# Design review: a nanobody against a Thermomonosporaceae KTSC domain-containing protein

Target sequence: MVLTPISSSHLLAAGYDSTTRTLSVQFKGGEIYQYFEVPGSIYEEMVRAQPHPWSAVNRTLRAGYAYRRLS

Starting nanobody sequence: QVQLVESGGGSVQAGGSLRLSCAASGRTSSIKLMAWFRQAPGKERENVAVISIASGSAYYAESVKGRFTISRDNAKNTVYLQMNSLKPEDTAVYYCAARNLGYGDITDPREYDYWGQGTQVTVSS

Computed backbone of the complex, before any changes:
């Protein structure tokens, strides 16, 4: 799992693994979440939406994708 | 209504293997995810593994990754948990669970709609 710093009021970092189709996000509090079976276009939308990447995708992710907290 | 029946539990020595089965019956066409949870005495029930019915993708708790494999036989409406390299820490009652929603927190037992009765796994050193 590779996380890259991202400009955001909510996130410290995000990353996307195209092999597993897994989107990972790290929040400012340090907690990490993984979202599963996520199209790469959602990660691209996050990157394009800086400095508001989480606001751009969070409703879509929580309503449409399975996820878990890693930490 | 969905009924889940686990089987395959038992006692083994550390390093051994067990294979659990969970047969689903009833209105199984609505099930999107199936999972294994476990609960040791005095501890909270925790997710072990999850499988997506549509994609076959599998997800594992870090404590079991590389040792356990979840799989499904769609024709039989059955999921399996192959448990290898068992440790005393794996001792627990293992529960099969199923949910109608394919999204949301896959590790939260409150999000699962149907539960089996549980099967005991005991690993001695």
């Amino acid at each position: 799992m590779v996380l890259t710093p991202i400009s955001s009021s909510h996130l410290l970092a995000a990353g996307y693994d195209s092999t597993t189709r897994t989107l990972s996000v790290q929040f400012k509090g340090g907690e990490i979440y993984q979202y599963f079976e996520v199209p790469g276009s959602i990660y691209e939308e996050m990157v394009r939406a800086q400095p508001h990447p989480w606001s751009a995708v969070n409703r879509t992710l929580r309503a449409g994708y399975a996820y878990r907290r890693l930490s | 209504q969905v009924q889940l029946v686990e089987s395959g539990g038992g006692s083994v020595q550390a390093g051994g293997s067990l294979r659990l089965s969970c047969a689903a019956s009833g209105r199984t066409s609505s099930i999107k995810l199936m999972a294994w949870f476990r609960q040791a005495p005095g501890k909270e029930r925790e997710n072990v593994a999850v499988i997506s019915i549509a994609s076959g993708s599998a997800y594992y708790a870090e404590s079991v990754k590389g040792r356990f494999t979840i799989s499904r036989d769609n024709a039989k409406n059955t999921v399996y948990l192959q448990m290898n390299s068992l440790k005393p820490e794996d001792t627990a009652v293992y529960y099969c669970a199923a949910r109608n929603l394919g999204y949301g927190d896959i590790t939260d037992p409150r999000e699962y709609d149907y539960w089996g009765q549980g099967t005991q796994v005991t690993v001695s050193s």

The site on this KTSC domain-containing protein comprises Phe36, Glu37 and the stretch from Arg62 to Arg69, which passes from a helix into a strand. In the starting model, the binder's CDR2 loop faces target Phe36 and Glu37, its CDR3 loop lies along target Ala63 to Arg68, and its framework also reaches that arginine.

All structures and outcomes here are computed, and none is confirmed by experiment. Numbering is sequential along each chain and follows no antibody scheme. Every change is to the binder, and each trial is built on and compared with the working design, meaning the best so far.

## 1. Isoleucine 106 to leucine

Binder Ile106, in CDR3, rests against target Phe36 and Ala66 and hydrogen-bonds, backbone to backbone, with target Tyr67. Leucine leaves the predicted hold on the target looser than the working design's, so isoleucine stays. Leucine reaches the same partners, and the contacts alone do not explain the loss. Isoleucine's β-branched shape may better suit a backbone paired with a strand.

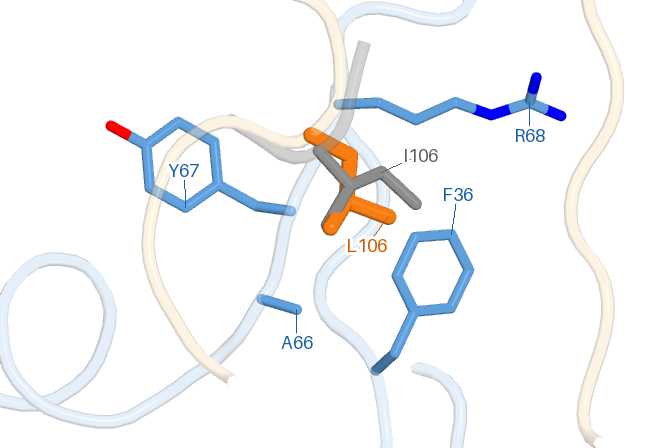
Isoleucine 106 to leucine, with the old side chain gray, the new one orange, and target Phe36, Ala66, Tyr67 and Arg68 blue. These views use one predicted model apiece and draw its polar contacts as dashes; some don't hold up in repeat predictions, and the text doesn't count them.

## 2. Aspartate 105 to glycine

Binder Asp105, in CDR3, lies against target Tyr67. The glycine variant is predicted to associate less readily than the working design and is set aside. Glycine only grazes the tyrosine, and it also removes a negative charge and adds flexibility, so several causes are possible.

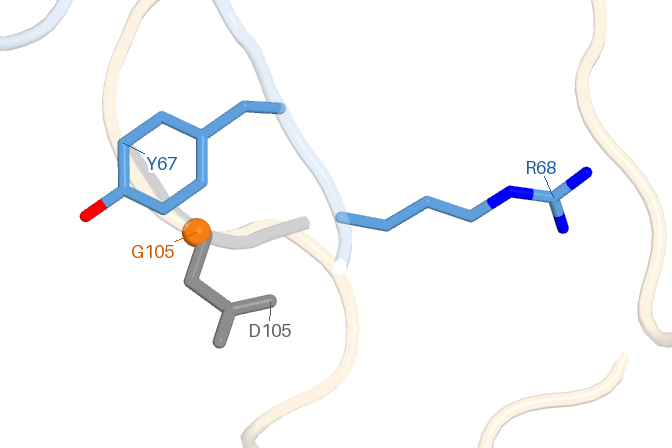
Aspartate 105 to glycine, beside target Tyr67 and Arg68.

## 3. Alanine 54 to serine

Binder Ala54, in CDR2, has no consistent contact with the target. The computed verdict is no real difference, and alanine stays. Serine finds no lasting partner either, which probably explains why the added hydroxyl matters so little.

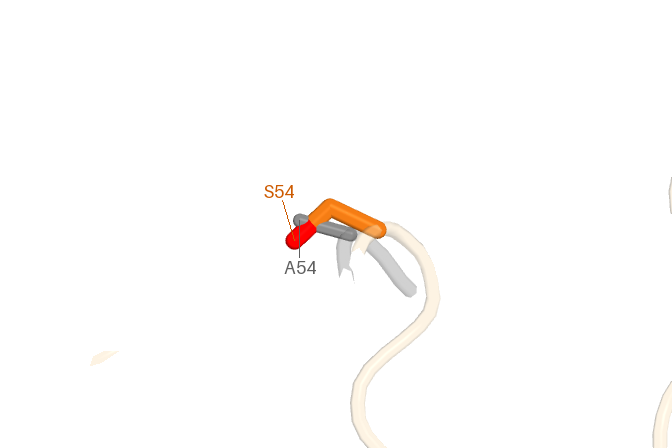
Alanine 54 to serine, with no target residue near enough to draw.

## 4. Serine 57 to valine and isoleucine 106 to leucine

Binder Ser57, in CDR2, hydrogen-bonds to target Glu37, while binder Ile106 meets target Phe36, Ala66 and Tyr67. After these changes, the target is expected to be bound less well, and neither is kept.

Leucine preserves the contacts at 106. Valine, lacking a hydroxyl, only brushes target Glu37, and binder Ser55 also loses its hydrogen bond to that residue. Since leucine is unfavorable alone, valine's share of the loss is unknown.

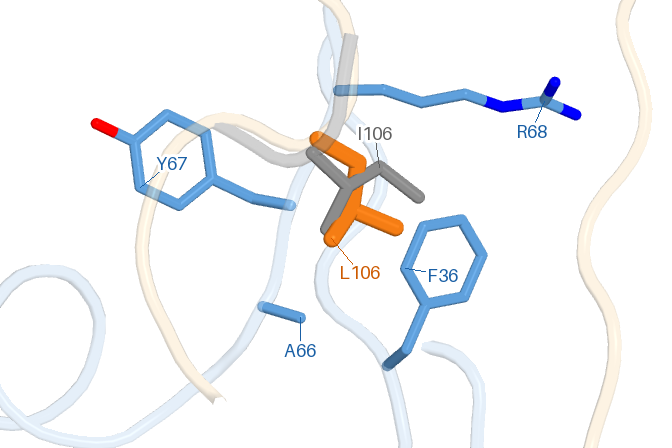
Isoleucine 106 to leucine, among target Phe36, Ala66, Tyr67 and Arg68.

## 5. Serine 57 to glycine

This change removes the side chain of binder Ser57, a hydrogen-bond partner of target Glu37. Predicted affinity stays about level with the working design, which keeps serine. Glycine hardly reaches the glutamate, suggesting that this particular bond contributes little.

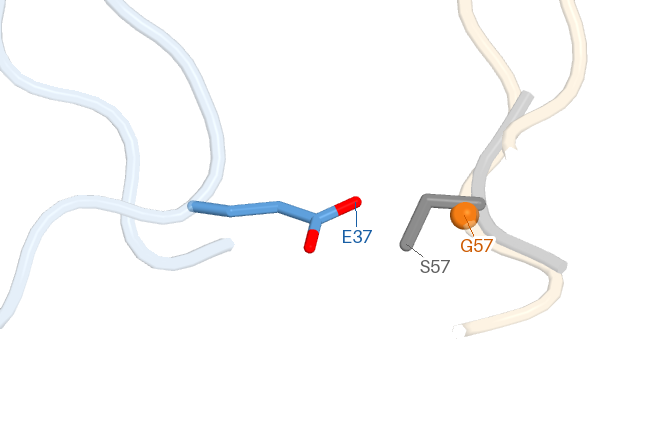
Serine 57 to glycine, near target Glu37.

## 6. Glycine 102 to valine

Binder Gly102, in CDR3, makes only glancing contact with target Ala66. Valine loosens the modelled hold on the target and is dropped. Its contact is just as marginal, so the contacts offer no explanation. A branched side chain may restrict the shape of the loop.

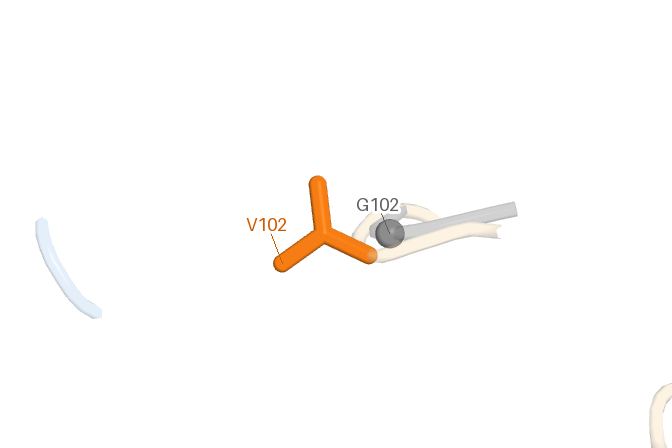
Glycine 102 to valine, with no target residue within drawing range.

## 7. Glycine 104 to histidine

The backbone of binder Gly104, in CDR3, hydrogen-bonds to the backbones of target Tyr65 and Tyr67. The histidine variant is predicted to associate far less readily, so glycine stays. The variant cannot be placed reliably on the target. Such close backbone pairing may depend on glycine's small size or on backbone angles that it adopts easily.

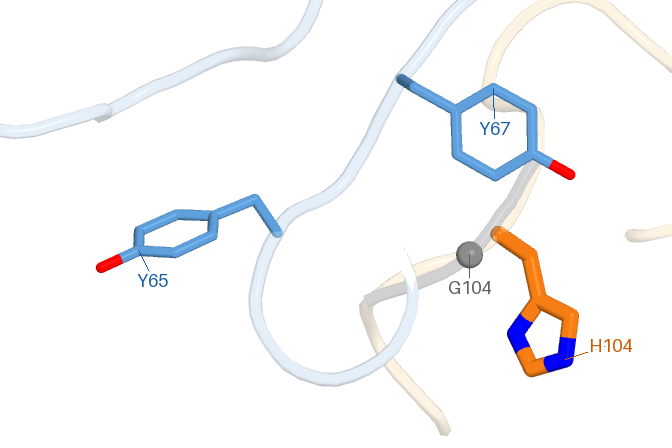
Glycine 104 to histidine, with target Tyr65 and Tyr67.

## 8. Aspartate 105 to tryptophan

A large aromatic side chain replaces binder Asp105 where it meets target Tyr67. The prediction is a worse binder, and aspartate is retained. Tryptophan still lies against the tyrosine, so that contact is not sufficient. With the glycine result, this suggests a preference for a short acidic side chain, perhaps because target Arg68 and Arg69 are nearby.

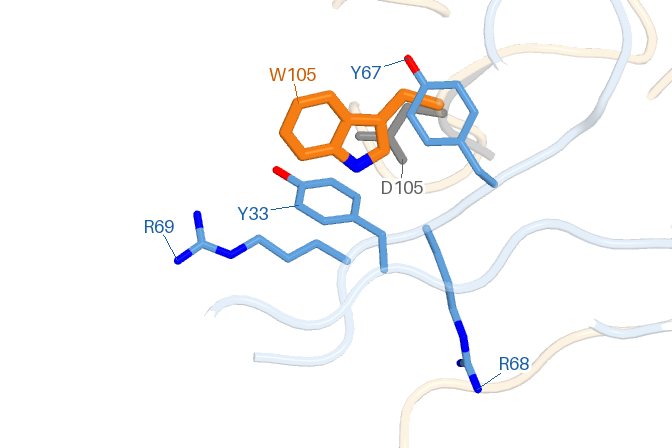
Aspartate 105 to tryptophan, amid target Tyr33, Tyr67, Arg68 and Arg69.

## 9. Serine 52 to leucine

Binder Ser52, in CDR2, only skims target Glu37. With leucine, the target is expected to be bound better, and this variant becomes the working design. Leucine settles against the glutamate. Even a charged residue has a nonpolar stem, and the longer side chain plausibly fills a gap beside it.

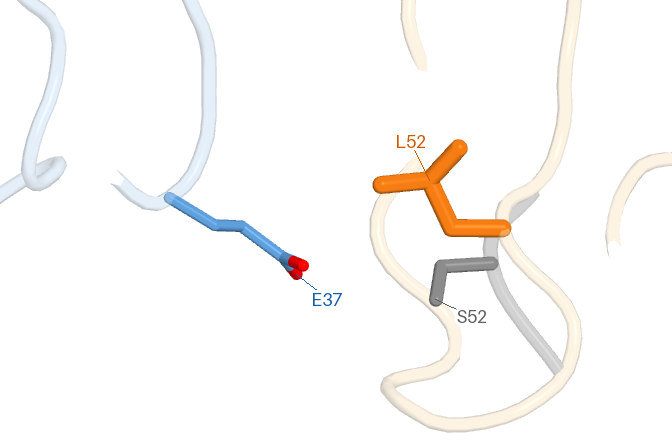
Serine 52 to leucine, beside target Glu37.

## 10. Tyrosine 59 to leucine and tyrosine 103 to valine

Binder Tyr59, in CDR2, leans on target Phe36, and binder Tyr103, in CDR3, covers target Ala63, Gly64 and Tyr65. Predicted affinity falls below that of the working design, so both tyrosines stay. The replacements touch the same residues, though perhaps less fully than aromatic rings do. The trial cannot apportion the loss between them.

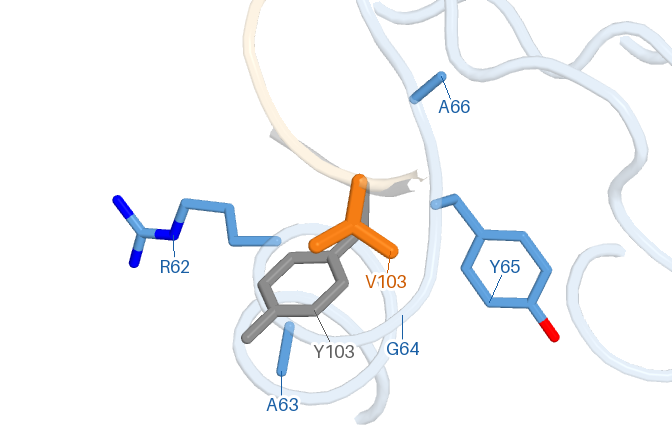
Tyrosine 103 to valine, alongside target Arg62 through Ala66.

## 11. Tyrosine 59 to arginine

Binder Tyr59, which sits against target Phe36, now changes alone. Arginine leaves the predicted hold far looser and is discarded. Contact with the phenylalanine persists, so the cause is not evident from the contacts. A flexible, positive side chain is probably a poor substitute for a ring here, particularly with target Arg68 nearby.

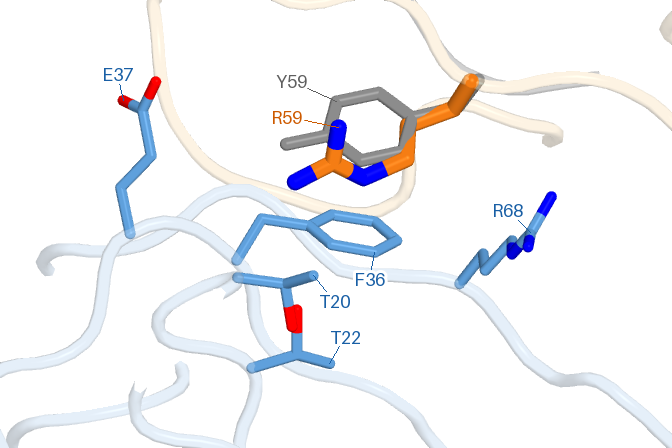
Tyrosine 59 to arginine, with target Thr20, Thr22, Phe36, Glu37 and Arg68.

## 12. Glycine 104 to aspartate and aspartate 105 to glutamate

Binder Gly104 pairs with the target backbone at Tyr65 and Tyr67, and binder Asp105 rests on the latter. The variant is predicted to associate much less readily, and neither change is kept. No dependable binding arrangement emerges. Trial 7 makes the loss of glycine the likelier cause, although glutamate may contribute.

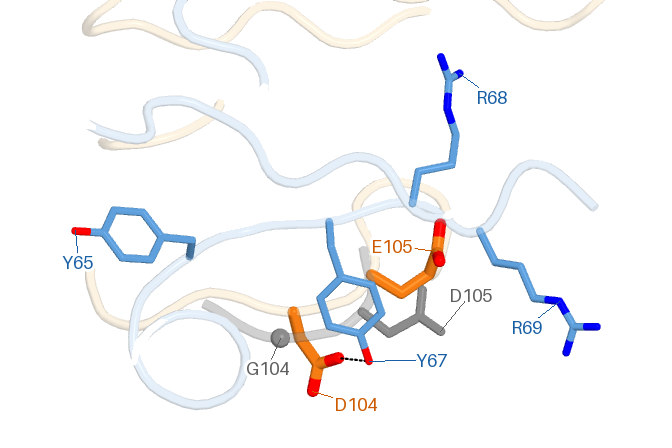
Glycine 104 to aspartate and aspartate 105 to glutamate, with target Tyr65, Tyr67, Arg68 and Arg69.

## 13. Threonine 107 to aspartate

Binder Thr107, in CDR3, lies against target Arg68. The computed verdict is an improvement, and aspartate joins Leu52 in the working design. It keeps the contact and adds a salt bridge, while binder framework residue Asn47 gains a hydrogen bond to the same arginine. Pairing opposite charges is the likely source of the gain.

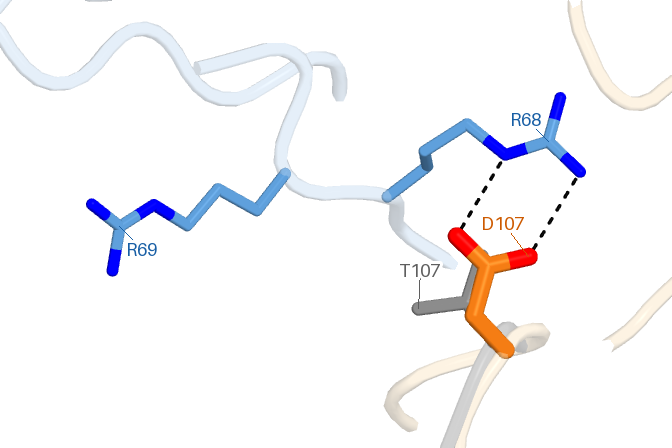
Threonine 107 to aspartate, near target Arg68 and Arg69.

## 14. Serine 57 to asparagine and leucine 101 to lysine

Binder Ser57 hydrogen-bonds to target Glu37, whereas binder Leu101, in CDR3, has no regular target partner. After both changes, the target is expected to be bound better, and both enter the working design. Asparagine maintains the hydrogen bond, and lysine makes no persistent contact. The contacts do not account for the gain, and this trial alone credits neither change.

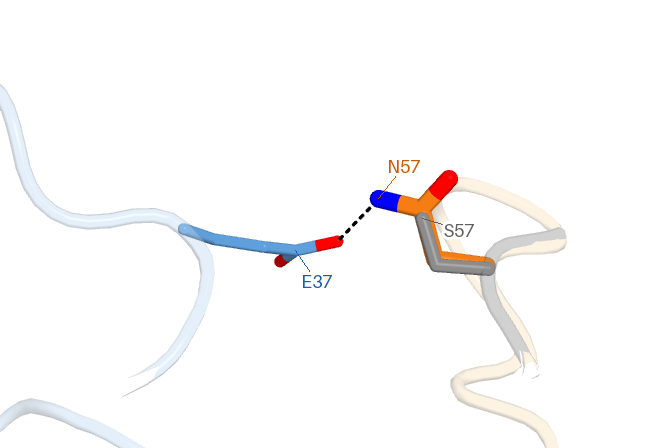
Serine 57 to asparagine, beside target Glu37.

## 15. Glycine 104 to phenylalanine

An aromatic ring is added at binder Gly104, the backbone partner of target Tyr65 and Tyr67. Predicted affinity sinks far below that of the working design, which keeps glycine.

Phenylalanine presses on target Ala66 and retains the bond to target Tyr67, but loses the one to Tyr65. Elsewhere, binder Asn57 settles against target Glu37, and binder Tyr59 gains hydrogen bonds to the target backbone at Thr20 and Glu37. These additions apparently cannot compensate for disturbed backbone pairing.

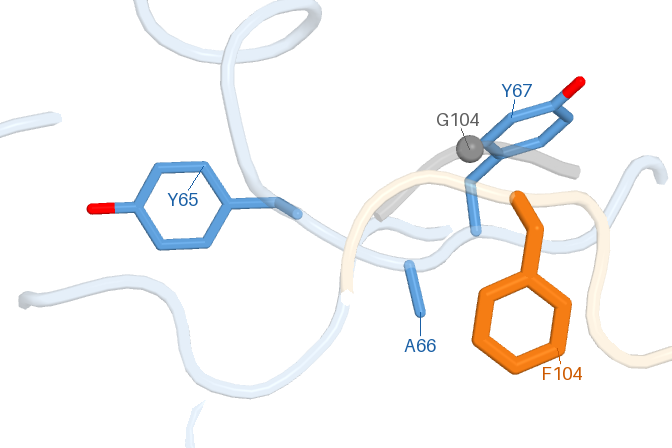
Glycine 104 to phenylalanine, with target Tyr65, Ala66 and Tyr67.

## 16. Leucine 52 to tyrosine

Binder Leu52 rests against target Glu37. Tyrosine weakens the modelled hold, so leucine stays. The ring touches target Phe36 as well as Glu37, and new hydrogen bonds link binder Tyr59 to the backbone of target Thr20 and the backbone of binder Gly102 to that of target Ala66. Added contacts need not mean a better fit: with serine and tyrosine both trailing leucine, this position seems to prefer a medium-sized nonpolar group.

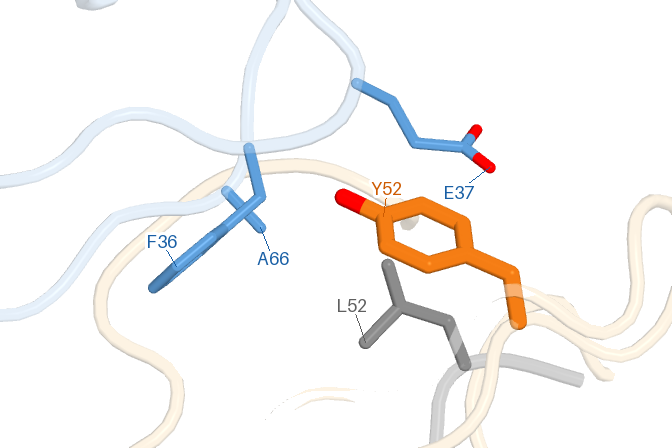
Leucine 52 to tyrosine, near target Phe36, Glu37 and Ala66.

## 17. Tyrosine 103 to leucine

Binder Tyr103 spans target Ala63, Gly64 and Tyr65, where the helix ends. The leucine variant is predicted to associate less readily and is not kept. Leucine reaches target Gly64 and Tyr65 but misses Ala63. Valine touches that alanine in the unfavorable pair of trial 10, so a broad, flat ring may matter more than any particular contact.

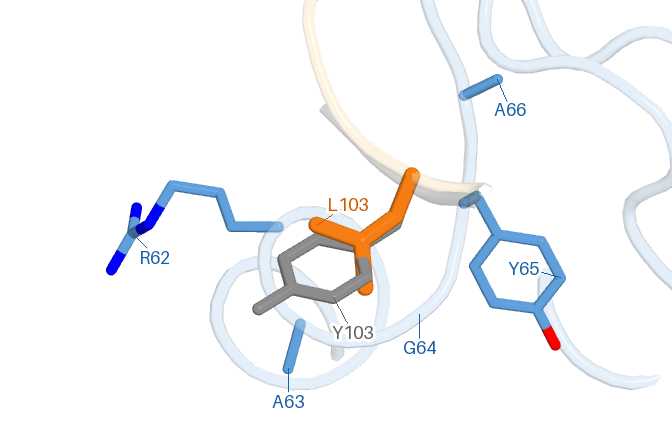
Tyrosine 103 to leucine, alongside target Arg62 through Ala66.

## 18. Asparagine 57 to serine

Binder Asn57, hydrogen-bonded to target Glu37, returns to serine while binder Lys101 remains. The computed call is about even, and the working design retains asparagine. Serine also bonds to the glutamate. This points to leucine 101 to lysine as the likelier source of the gain in trial 14, though no contact shows why.

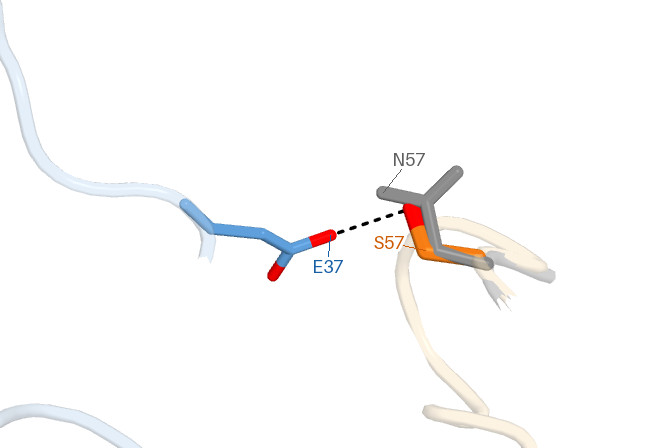
Asparagine 57 to serine, beside target Glu37.

## 19. Tyrosine 103 to tryptophan

A larger ring system replaces binder Tyr103 over target Ala63, Gly64 and Tyr65. The target is expected to be bound about as well as by the working design, so tyrosine stays. Tryptophan preserves those contacts and extends to target Arg62. Either aromatic seems to cover this patch adequately, with no evident benefit from the extra reach.

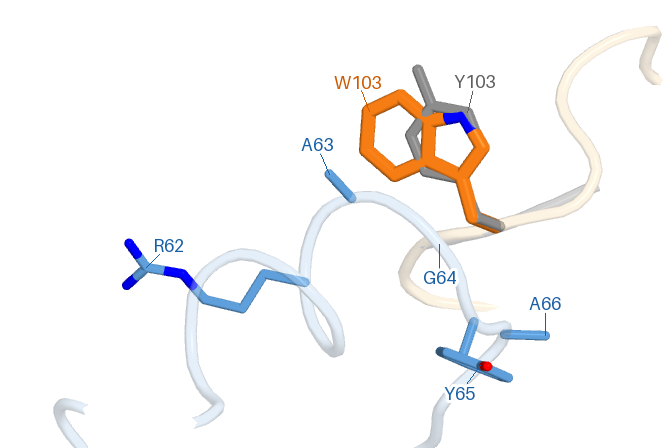
Tyrosine 103 to tryptophan, alongside target Arg62 through Ala66.

## The resulting design

The best design overall comes from trial 14 and carries serine 52 to leucine, serine 57 to asparagine, leucine 101 to lysine and threonine 107 to aspartate. It is predicted to bind far better than the starting nanobody, and its interface is modelled with confidence.

Final sequence: QVQLVESGGGSVQAGGSLRLSCAASGRTSSIKLMAWFRQAPGKERENVAVILIASGNAYYAESVKGRFTISRDNAKNTVYLQMNSLKPEDTAVYYCAARNKGYGDIDDPREYDYWGQGTQVTVSS

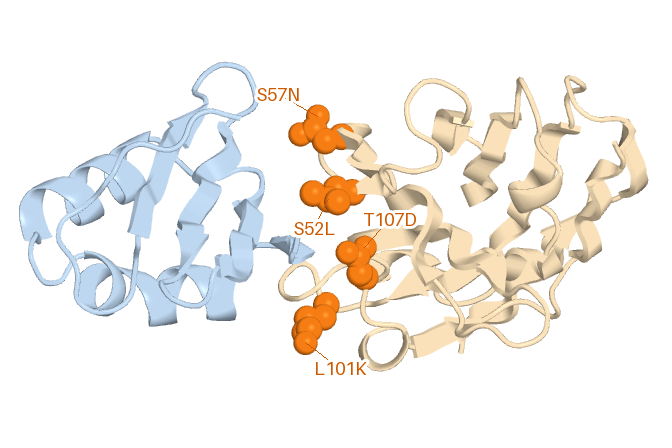
The whole final complex, with the target pale blue, the binder pale orange and side chains that differ from the start as orange spheres.

## What this target wants from a binder

The predictions favor a CDR3 that pairs its backbone with target Tyr65 and Tyr67. Glycine at binder position 104 appears central, since every variant replacing it fares far worse. Around it, they favor tyrosine or tryptophan at 103 over the target's helix end, aspartate at 105 against target Tyr67, isoleucine at 106 against target Phe36 and Ala66, and aspartate at 107 opposite target Arg68. Binder Asn47 and the backbone of binder Tyr60 also hydrogen-bond to that arginine. Lysine at binder 101 probably helps, for reasons unknown.

In CDR2, the predictions favor tyrosine at 59 against target Phe36 and leucine at 52 against target Glu37. Binder Ser55 and Asn57 hydrogen-bond to that glutamate, although position 57 also tolerates serine or glycine.

The binder changes to avoid, on these predictions, are above all a side chain at 104 and arginine at 59, followed by tyrosine at 52, valine at 102, an aliphatic residue at 103, glycine or tryptophan at 105, and leucine at 106.